# Editing a minibinder against a DUF3887 domain-containing protein

The target is a DUF3887 domain-containing protein from *Actinocatenispora sera*.

Target sequence: MTRHDRQETVDTGEHDPLTEVIAAHDALRAADRRLHRAVRAARSAGETWEVIGETLGITRQAAYQRFGRAGERSDTGLAPLPDAADRSVRILVDLTEGRWPAVVSRFSPRMAGAVDATRLAAVWAELTDSIGRYEGIGTTFVRRIGRHTVVDVAVRCEAGDATLRVAYDDGGAIAGLLVLPVAQT

Starting binder: MYTKEDLEELFGSYFDTKNYTVKPETKNDDGKVEVFLRATNKDGKPVYLELFVFDKEEYELLKELLKNN

This is the structural model for those sequences.
């Protein structure tokens, strides 16, 4: 006798406000995917970011930031490597602790053929001599660039800040490794 | 293989600064050209760890980016 207090749930979709929110969100996402594909096709056809920006009514920089940098899909549509941020923090720790073989063991065959543990240690020593010892870690930022998952790790050192950039190939091996100082303002 | 766009995204913001000079180190191994980049500040002192390996085509694209800054 309290059953009249509740409306029976019926799968109509039109009466459920969350269903309409979900549907509108899905449509927006589908349109966004279509736009990304179209921009990628224009890039493949040779159009510049300046022209794409003009077409969309945004700046060259905004077009690049939305579709170039934030374009996490490669031509294959692959997502970034899972746990890439955690892997890159581990690599930073291994570098700061002098565990060169552990870092080299994660190199792609191409990297390992060019850089051994002795070379890695020497390059790290040059960095340390330049900007001082590691003091701490900041935020990470993960994205796709081409077929690579790229992670930037903010690094604080005694004489300035730097960015550790790690690029992973599709198999999850390290294909590239940079530490670049942050420009002083 | 890195495209020109990939190289611009990976290196462009760092190599567009006036704070340092970037020089390649080249190693020729079995007909493959392997290139490492080394940056120095305005005083000529090393300022970063760099361990990227490029093939010849990627290196030619990178040279264009470094020239045009």
């Amino acid at each position: 006798m309290t059953r009249h207090d509740r409306q029976e749930t019926v799968d109509t979709g039109e009466h459920d406000p969350l269903t309409e929110v979900i549907a509108a969100h899905d449509a927006l996402r589908a349109a966004d995917r279509r736009l990304h594909r179209a921009v990628r096709a224009a890039r493949s056809a040779g159009e510049t970011w300046e022209v794409i920006g003009e077409t969309l009514g945004i700046t060259r920089q905004a077009a690049y930031q939305r579709f170039g940098r934030a374009g996490e899909r490669s031509d294959t549509g692959l997502a970034p490597l899972p746990d890439a941020a955690d892997r890159s923090v581990r690599i930073l720790v291994d570098l700061t602790e002098g565990r060169w073989p552990a870092v080299v063991s994660r190199f792609s065959p191409r990297m390992a053929g060019a850089v051994d543990a002795t070379r890695l240690a020497a390059v790290w020593a040059e960095l340390t001599d330049s900007i001082g010892r590691y003091e701490g870690i900041g935020t990470t930022f993960v994205r796709r660039i081409g077929r690579h998952t790229v992670v930037d790790v903010a690094v604080r050192c005694e004489a300035g800040d730097a960015t550790l950039r790690v690029a992973y190939d599709d198999g999850g091996a390290i294909a590239g490794l940079l530490v670049l100082p942050v420009a002083q303002t | 293989m890195y495209t020109k766009e990939d190289l611009e995204e990976l290196f462009g913001s760092y190599f567009d600064t006036k704070n340092y000079t970037v020089k390649p180190e080249t190693k020729n191994d079995d007909g493959k050209v392997e290139v490492f980049l080394r940056a120095t500040n305005k005083d000529g002192k090393p300022v970063y760890l760099e361990l990227f390996v490029f093939d010849k085509e990627e290196y030619e694209l990178l040279k264009e980016l470094l020239k045009n800054n």

Every structure and binding outcome here is predicted by computation, and none has been measured.

## 1. Positions 19 and 52

What does N19V+F52V do to the starting design? It is expected to reduce affinity. Binder Asn19, in a loop, only grazes target Ala183, while Phe52, on binder strand 3, rests against target Ala167, Gly176 and Leu178. The variant has no reliable placement on the target. Valine may be too small to cover that patch, though the two edits cannot be separated. The starting design remains the current lead.

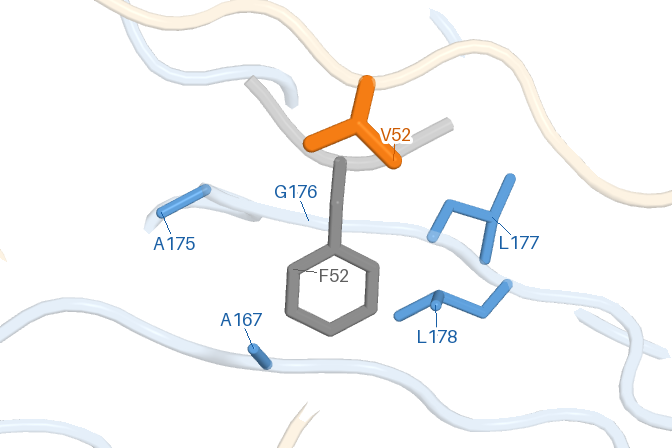
F52V beside target Ala167, Gly176 and Leu178, with the old side chain in gray, the new one in orange and target residues in blue. In every panel, a dashed line is a polar contact in that particular model; the text goes by what most predictions agree on, which may be fewer bonds.

## 2. Positions 2 and 25

How does Y2R+E25M fare? This variant is inferior by the score and is dropped. Binder Tyr2, in a loop, lies against target His148, and Glu25, on binder strand 1, forms a salt bridge with target Arg119. No dependable complex emerges after the edits. Methionine cannot keep the charge pair, and arginine might be repelled by nearby target Arg147.

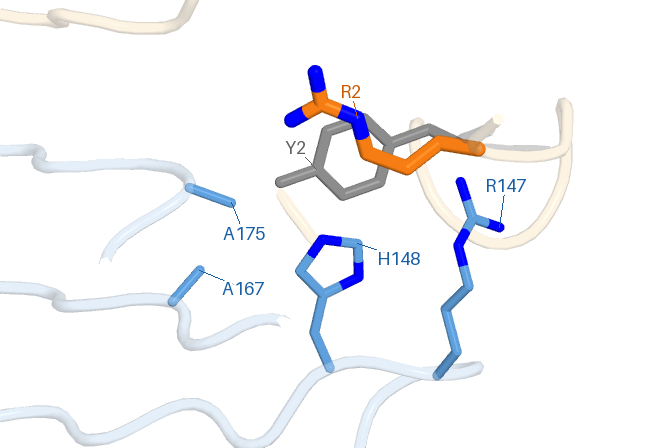
Y2R near target Arg147 and His148.

## 3. Position 11

Does one added hydroxyl, F11Y, matter? It is predicted to diminish binding, so phenylalanine stays. Phe11, on binder helix 1, touches target Leu178, whereas the tyrosine variant cannot be placed with confidence. A plausible reason is the cost of burying a polar group against a nonpolar side chain.

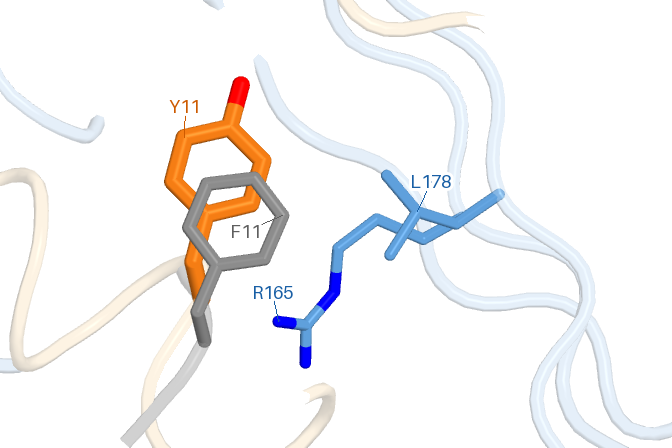
F11Y overlaid on the earlier pose, with target Arg165 and Leu178.

## 4. Positions 8, 53 and 54

What follows from E8D+V53W+F54E? Affinity is expected to be reduced, and the current lead stands. Binder Glu8 has no lasting target contact. On binder strand 3, Val53 packs against target Arg110 and Met111 and hydrogen-bonds to that arginine through its backbone, while Phe54 just brushes it. The variant's position is uncertain. Tryptophan may crowd the site, but any of the edits could contribute.

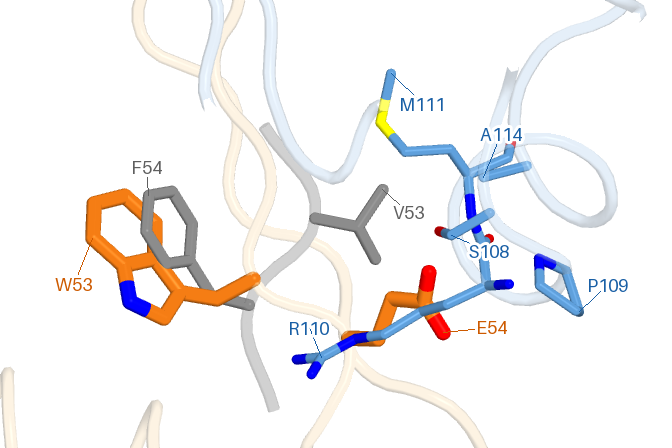
V53W+F54E overlaid on the earlier pose, near target Arg110 and Met111.

## 5. Positions 10 and 49

What if one leucine grows and another shrinks, as in L10W+L49V? The pair is predicted to diminish binding and is set aside. Binder Leu10 contacts target Ile145 and Val150 from helix 1. Binder Leu49 sits against target Val123, Trp124 and Val179, pairing backbones with the last. With no trustworthy new pose, crowding at position 10 and a gap at 49 are only possibilities.

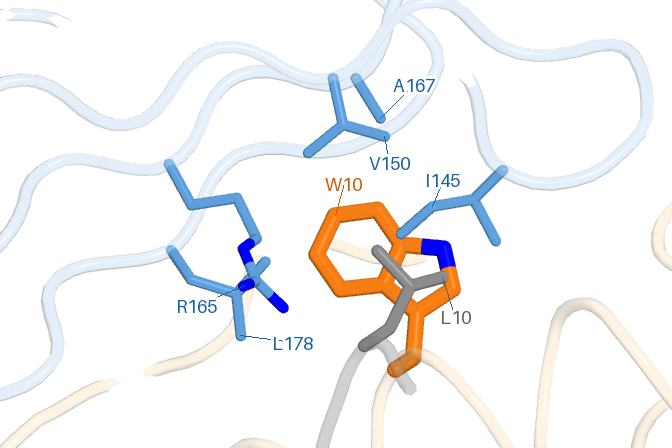
L10W among target Ile145, Val150 and Arg165.

## 6. Positions 32 and 53

Where does K32Y+V53E rank? It is superior by the score and becomes the current lead. Neither lysine nor tyrosine at binder position 32, on strand 2, holds a steady contact here. Binder Glu53 still packs against target Arg110 but leaves Met111, and its backbone hydrogen bond moves to target Arg147. Binder Leu51 also stops packing against target Leu177. An acid plausibly suits the neighboring arginines, though neither edit is tested alone.

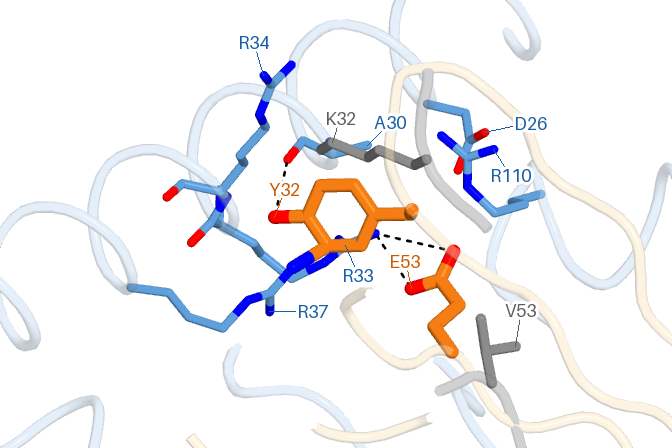
K32Y+V53E with the old binder overlaid on the new pose, showing target Arg33, Arg34, Arg37 and Arg110.

## 7. Positions 51 and 52

How does binder strand 3 respond to L51I+F52Q? The edits are expected to reduce affinity and are not kept. Binder Leu51 meets target Met111 and Val115, and binder Phe52 covers target His148, Ala167 and Gly176. The variant finds no convincing pose. Either the altered branching or the swap of a ring for a polar amide could disturb the packing.

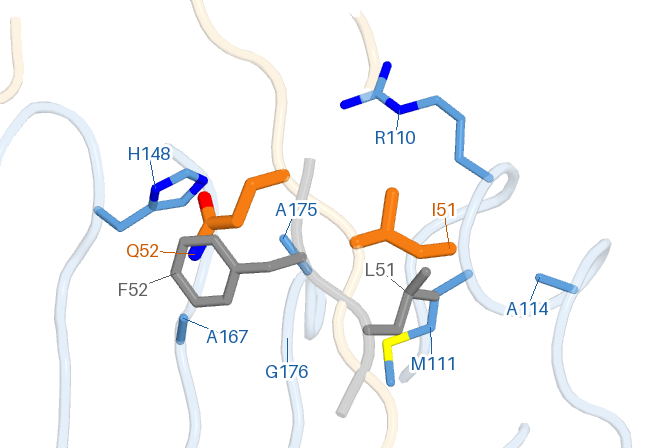
L51I+F52Q with target Met111, His148, Ala167 and Gly176.

## 8. Positions 2, 40 and 52

What comes of Y2M+T40R+F52Q? This variant is far inferior by the score, leaving the current lead unchanged. Binder Tyr2 lies along target Ile145 through His148 and hydrogen-bonds to the histidine, while binder Thr40, on strand 2, has no regular partner. The new complex is unresolved. Removing binder rings 2 and 52 together may strip much of the packing around target His148.

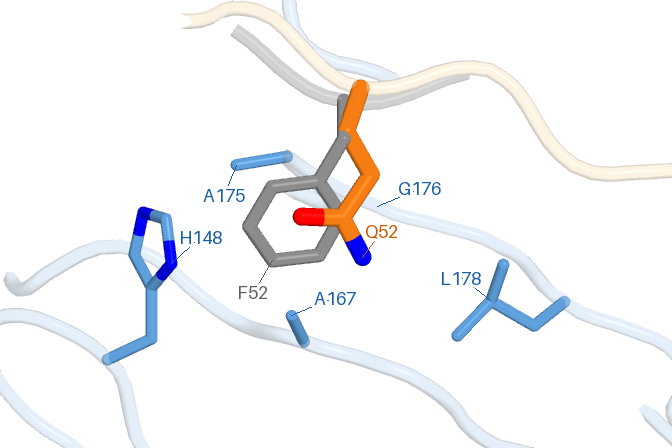
F52Q overlaid on the earlier pose, beside target His148, Ala167, Gly176 and Leu178.

## 9. Positions 40, 46 and 52

And T40R+P46I+F52Q, which leaves binder Tyr2 in place? It is predicted to diminish binding sharply and is discarded. Binder Pro46, in the loop before strand 3, touches target Glu126, but the variant cannot be reliably positioned. Loss of the binder's Phe52 ring is a recurring suspect, although T40R is also shared with the previous steep decline.

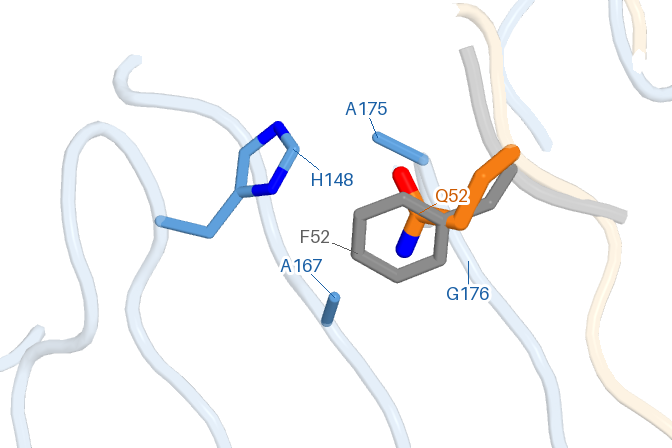
F52Q overlaid on the earlier pose, near target His148, Ala167, Ala175 and Gly176.

## 10. Positions 2 and 36

What is the effect of Y2M+F36I? A large reduction in affinity is expected, so the current lead holds. Binder Phe36, on strand 2, leans on target Val115, and binder Tyr2 spans target Ile145 through His148. No clear arrangement is predicted for the variant. Both replacements are hydrophobic, which suggests that ring shape or tyrosine's hydrogen bond matters beyond greasiness alone.

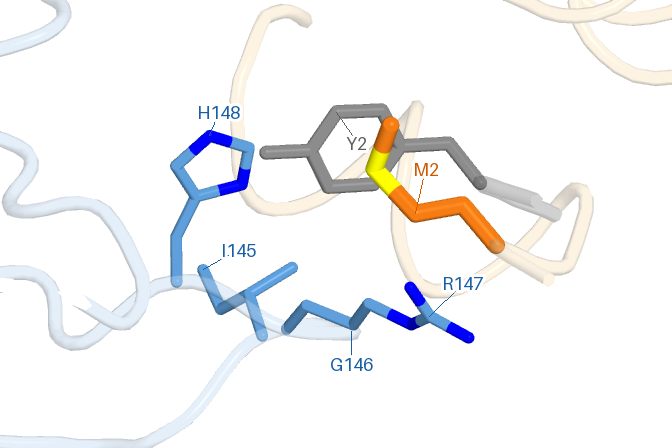
Y2M alongside target Ile145, Gly146, Arg147 and His148.

## 11. Positions 6 and 49

How does D6N+L49M compare? It is inferior by the score and goes no further. Binder position 6, on helix 1, touches target Ile145 either way. Binder Leu49 nestles against target Leu120, Val123 and Leu177 and pairs backbones with Val179, whereas Met49 contacts target Leu178 instead, in a shifted pose. Leucine's shape may help hold the strand in register, though the lost charge at position 6 could also count.

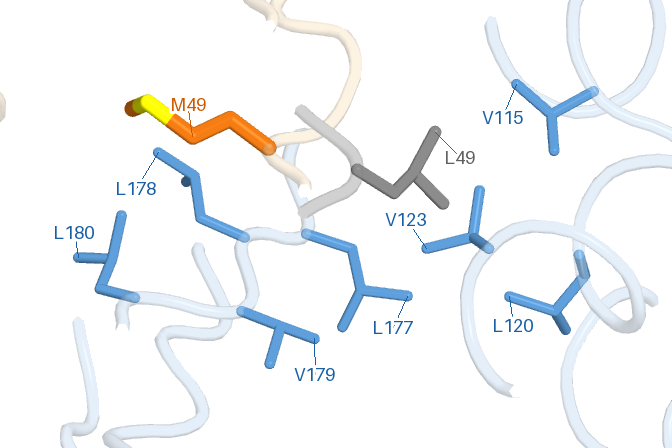
L49M among target Leu120, Val123, Leu177, Leu178 and Val179.

## 12. Positions 10, 49 and 50

What happens with L10A+L49Y+E50Q? Binding is predicted to diminish, and none of the edits is retained. Binder Leu10 packs against target Ile145 and Val150, binder Leu49 occupies its hydrophobic site, and binder Glu50 lies against target Leu178. The variant's placement is in doubt. Alanine may give up packing, while tyrosine may be too bulky or polar for position 49.

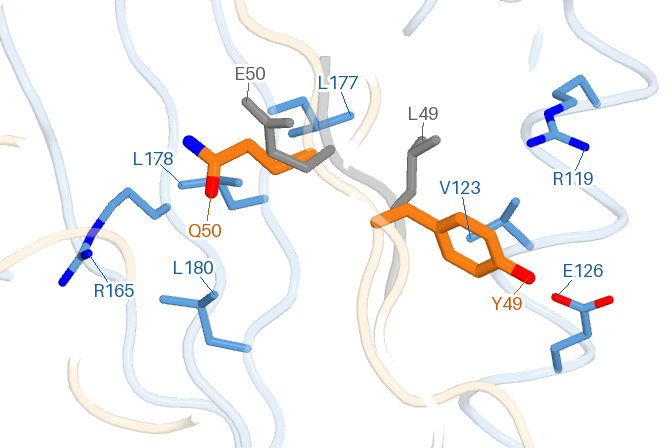
L49Y+E50Q overlaid on the earlier pose, with target Val123, Leu177 and Leu178.

## 13. Positions 14, 46 and 50

What does Y14T+P46I+E50M bring? It is predicted to boost binding and takes over as the current lead. Binder Thr14, in a loop, gives up tyrosine's contact with target Leu180. Binder Ile46 keeps target Glu126 and adds a backbone hydrogen bond to Ser130. Binder Met50 still touches target Leu178, plausibly a better match than a charged glutamate.

Elsewhere, binder Glu25, Phe36 and Leu49 gain contacts with target Arg119, Val123 and Leu127, respectively. The credit belongs to the combination.

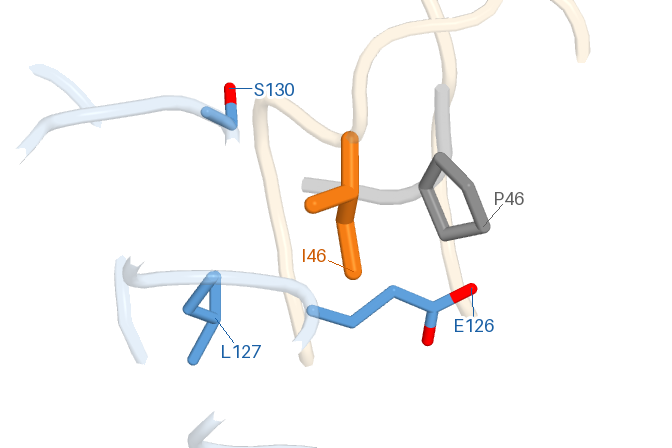
P46I beside target Glu126, Leu127 and Ser130.

## 14. Positions 32 and 50

What if Y32K+M50E restores two starting residues? The result is far inferior by the score and is rejected. In the current lead, binder Tyr32 rests on target Arg110 and binder Met50 on target Leu178. The variant lacks a credible pose. Lysine beside arginine and a carboxylate beside leucine could both be unfavorable, but their shares are unknown.

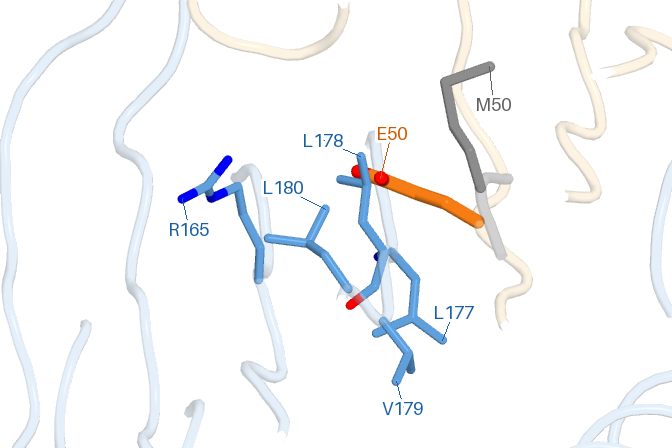
M50E overlaid on the earlier pose, near target Arg165, Leu178 and Leu180.

## 15. Position 53

How does E53P perform by itself? It is expected to reduce affinity, so glutamate remains. Binder Glu53 now forms a salt bridge with target Arg110, a hydrogen bond with Ser108, and backbone hydrogen bonds with Arg147 and Ala175. Proline merely packs against target Arg110 and Met111, and its lack of both charge and a backbone NH likely explains the decline. Binder Glu9 also loses target Arg143, and binder Asp29 and Glu34 lose target Arg110.

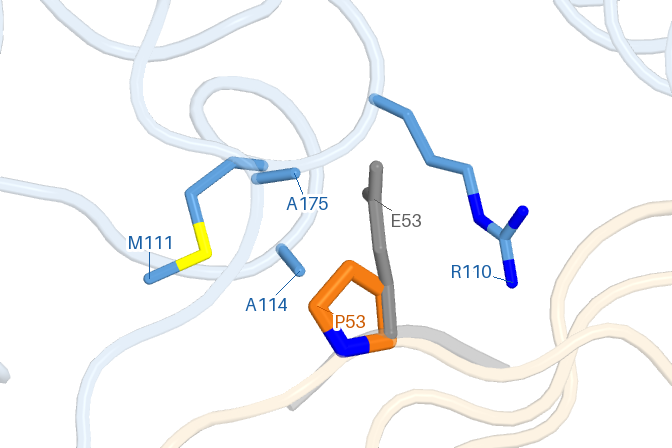
E53P with the old binder overlaid on the new pose, showing target Arg110, Met111 and Ala175.

## 16. Positions 6 and 55

Does lengthening two acids, D6E+D55E, change anything? It is expected to enhance affinity, making this variant the current lead. Binder Glu6 stays against target Ile145 and hydrogen-bonds to the backbone of Gly146. On binder strand 3, Asp55 scarcely reaches target Arg147, but Glu55 packs against it and forms a salt bridge. The extra reach probably helps at one or both sites.

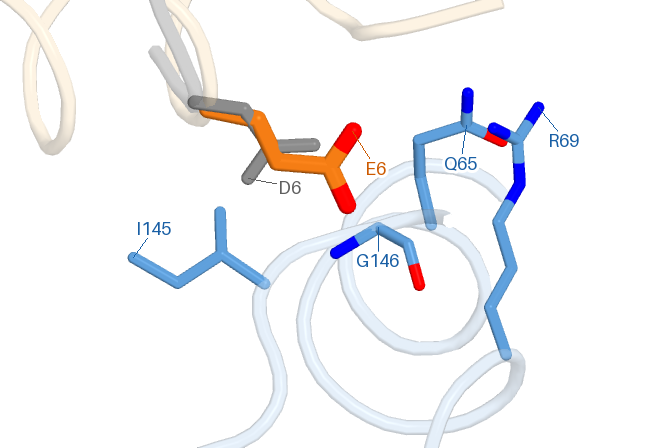
D6E with the old binder overlaid on the new pose, showing target Ile145 and Gly146.

## 17. Position 51

What does L51I do alone? It is superior by the score and joins the current lead. Like leucine, binder Ile51 contacts target Met111 and Val115 and pairs backbones with Leu177. Binder Phe36 gains target Val115, while binder Lys27, Asp29 and Leu49 lose contacts with target Gly113, Arg110 and Val179, respectively.

These contacts do not explain the gain, though isoleucine's preference for strands might. The result points toward F52Q as the liability in variant 7, albeit in a different background.

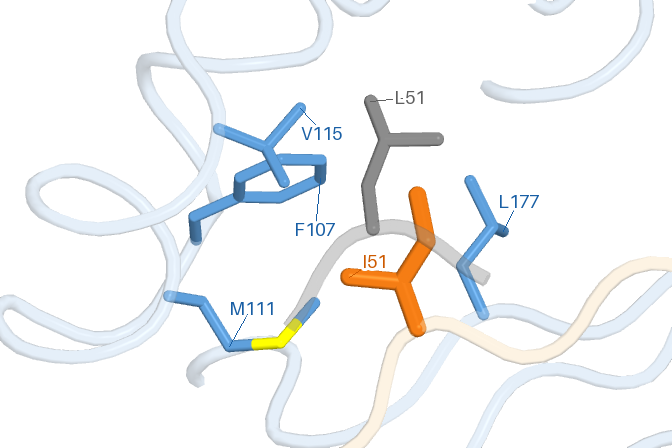
L51I among target Phe107, Met111, Val115 and Leu177.

## 18. Positions 36, 43 and 52

How does F36I+D43K+F52Q turn out? It is predicted to diminish binding and is not adopted. Binder Ile36 keeps target Val115 but loses Arg119 and Val123, and binder loop position 43 has no stable contact either way. Binder Gln52 trades packing against target His148, Ala167, Gly176 and Leu178 for a hydrogen bond to the Ala175 backbone.

Binder Leu10 and Phe11 gain packing, but Tyr2, Glu9 and Glu53 each lose a hydrogen bond. The missing aromatic surface probably outweighs the gains.

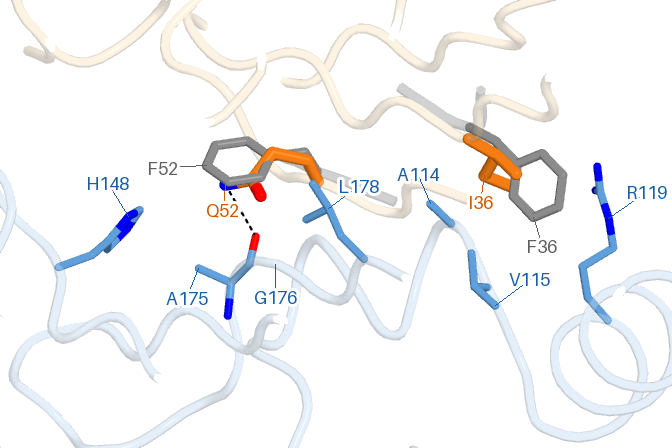
F36I+F52Q with target Val115, Arg119, His148, Ala175 and Leu178.

## What the predictions favor

The best design is variant 17, which is far superior to the start by the score and carries D6E+Y14T+K32Y+P46I+E50M+L51I+V53E+D55E.

Final binder: MYTKEELEELFGSTFDTKNYTVKPETKNDDGYVEVFLRATNKDGKIVYLMIFEFEKEEYELLKELLKNN

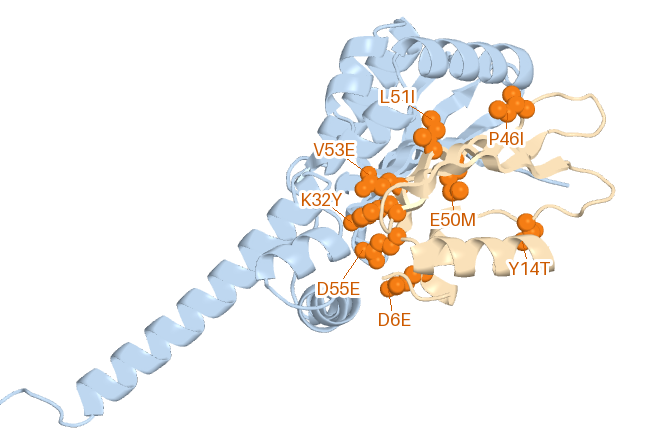
The final complex, with the target in pale blue, the binder in pale orange and side chains that differ from the start as orange spheres.

The predictions favor a binder strand that pairs backbones with target Leu177 and Val179 and carries a hydrophobic run: leucine at 49, methionine at 50, isoleucine at 51 and phenylalanine at 52. Around it, they favor aromatic side chains, with binder Tyr2 against target Ile145 through His148, binder Phe36 against target Val115, Arg119 and Val123, and binder Tyr32 against target Arg110.

At the rim, the models favor acids that reach the target's arginines. Binder Glu53 and Asp29 pair with target Arg110, binder Glu55 and Glu58 with target Arg147, binder Glu25 with target Arg119, and binder Glu9 with target Arg143. Binder Arg38 and Lys45 supply the opposite charge for target Glu126 and Asp129.

Single edits argue against proline at binder position 53 and tyrosine at 11. Combined edits argue, less directly, against removing the rings at 2, 36 or 52, replacing the leucines at 10 or 49, or returning charges to 32 and 50.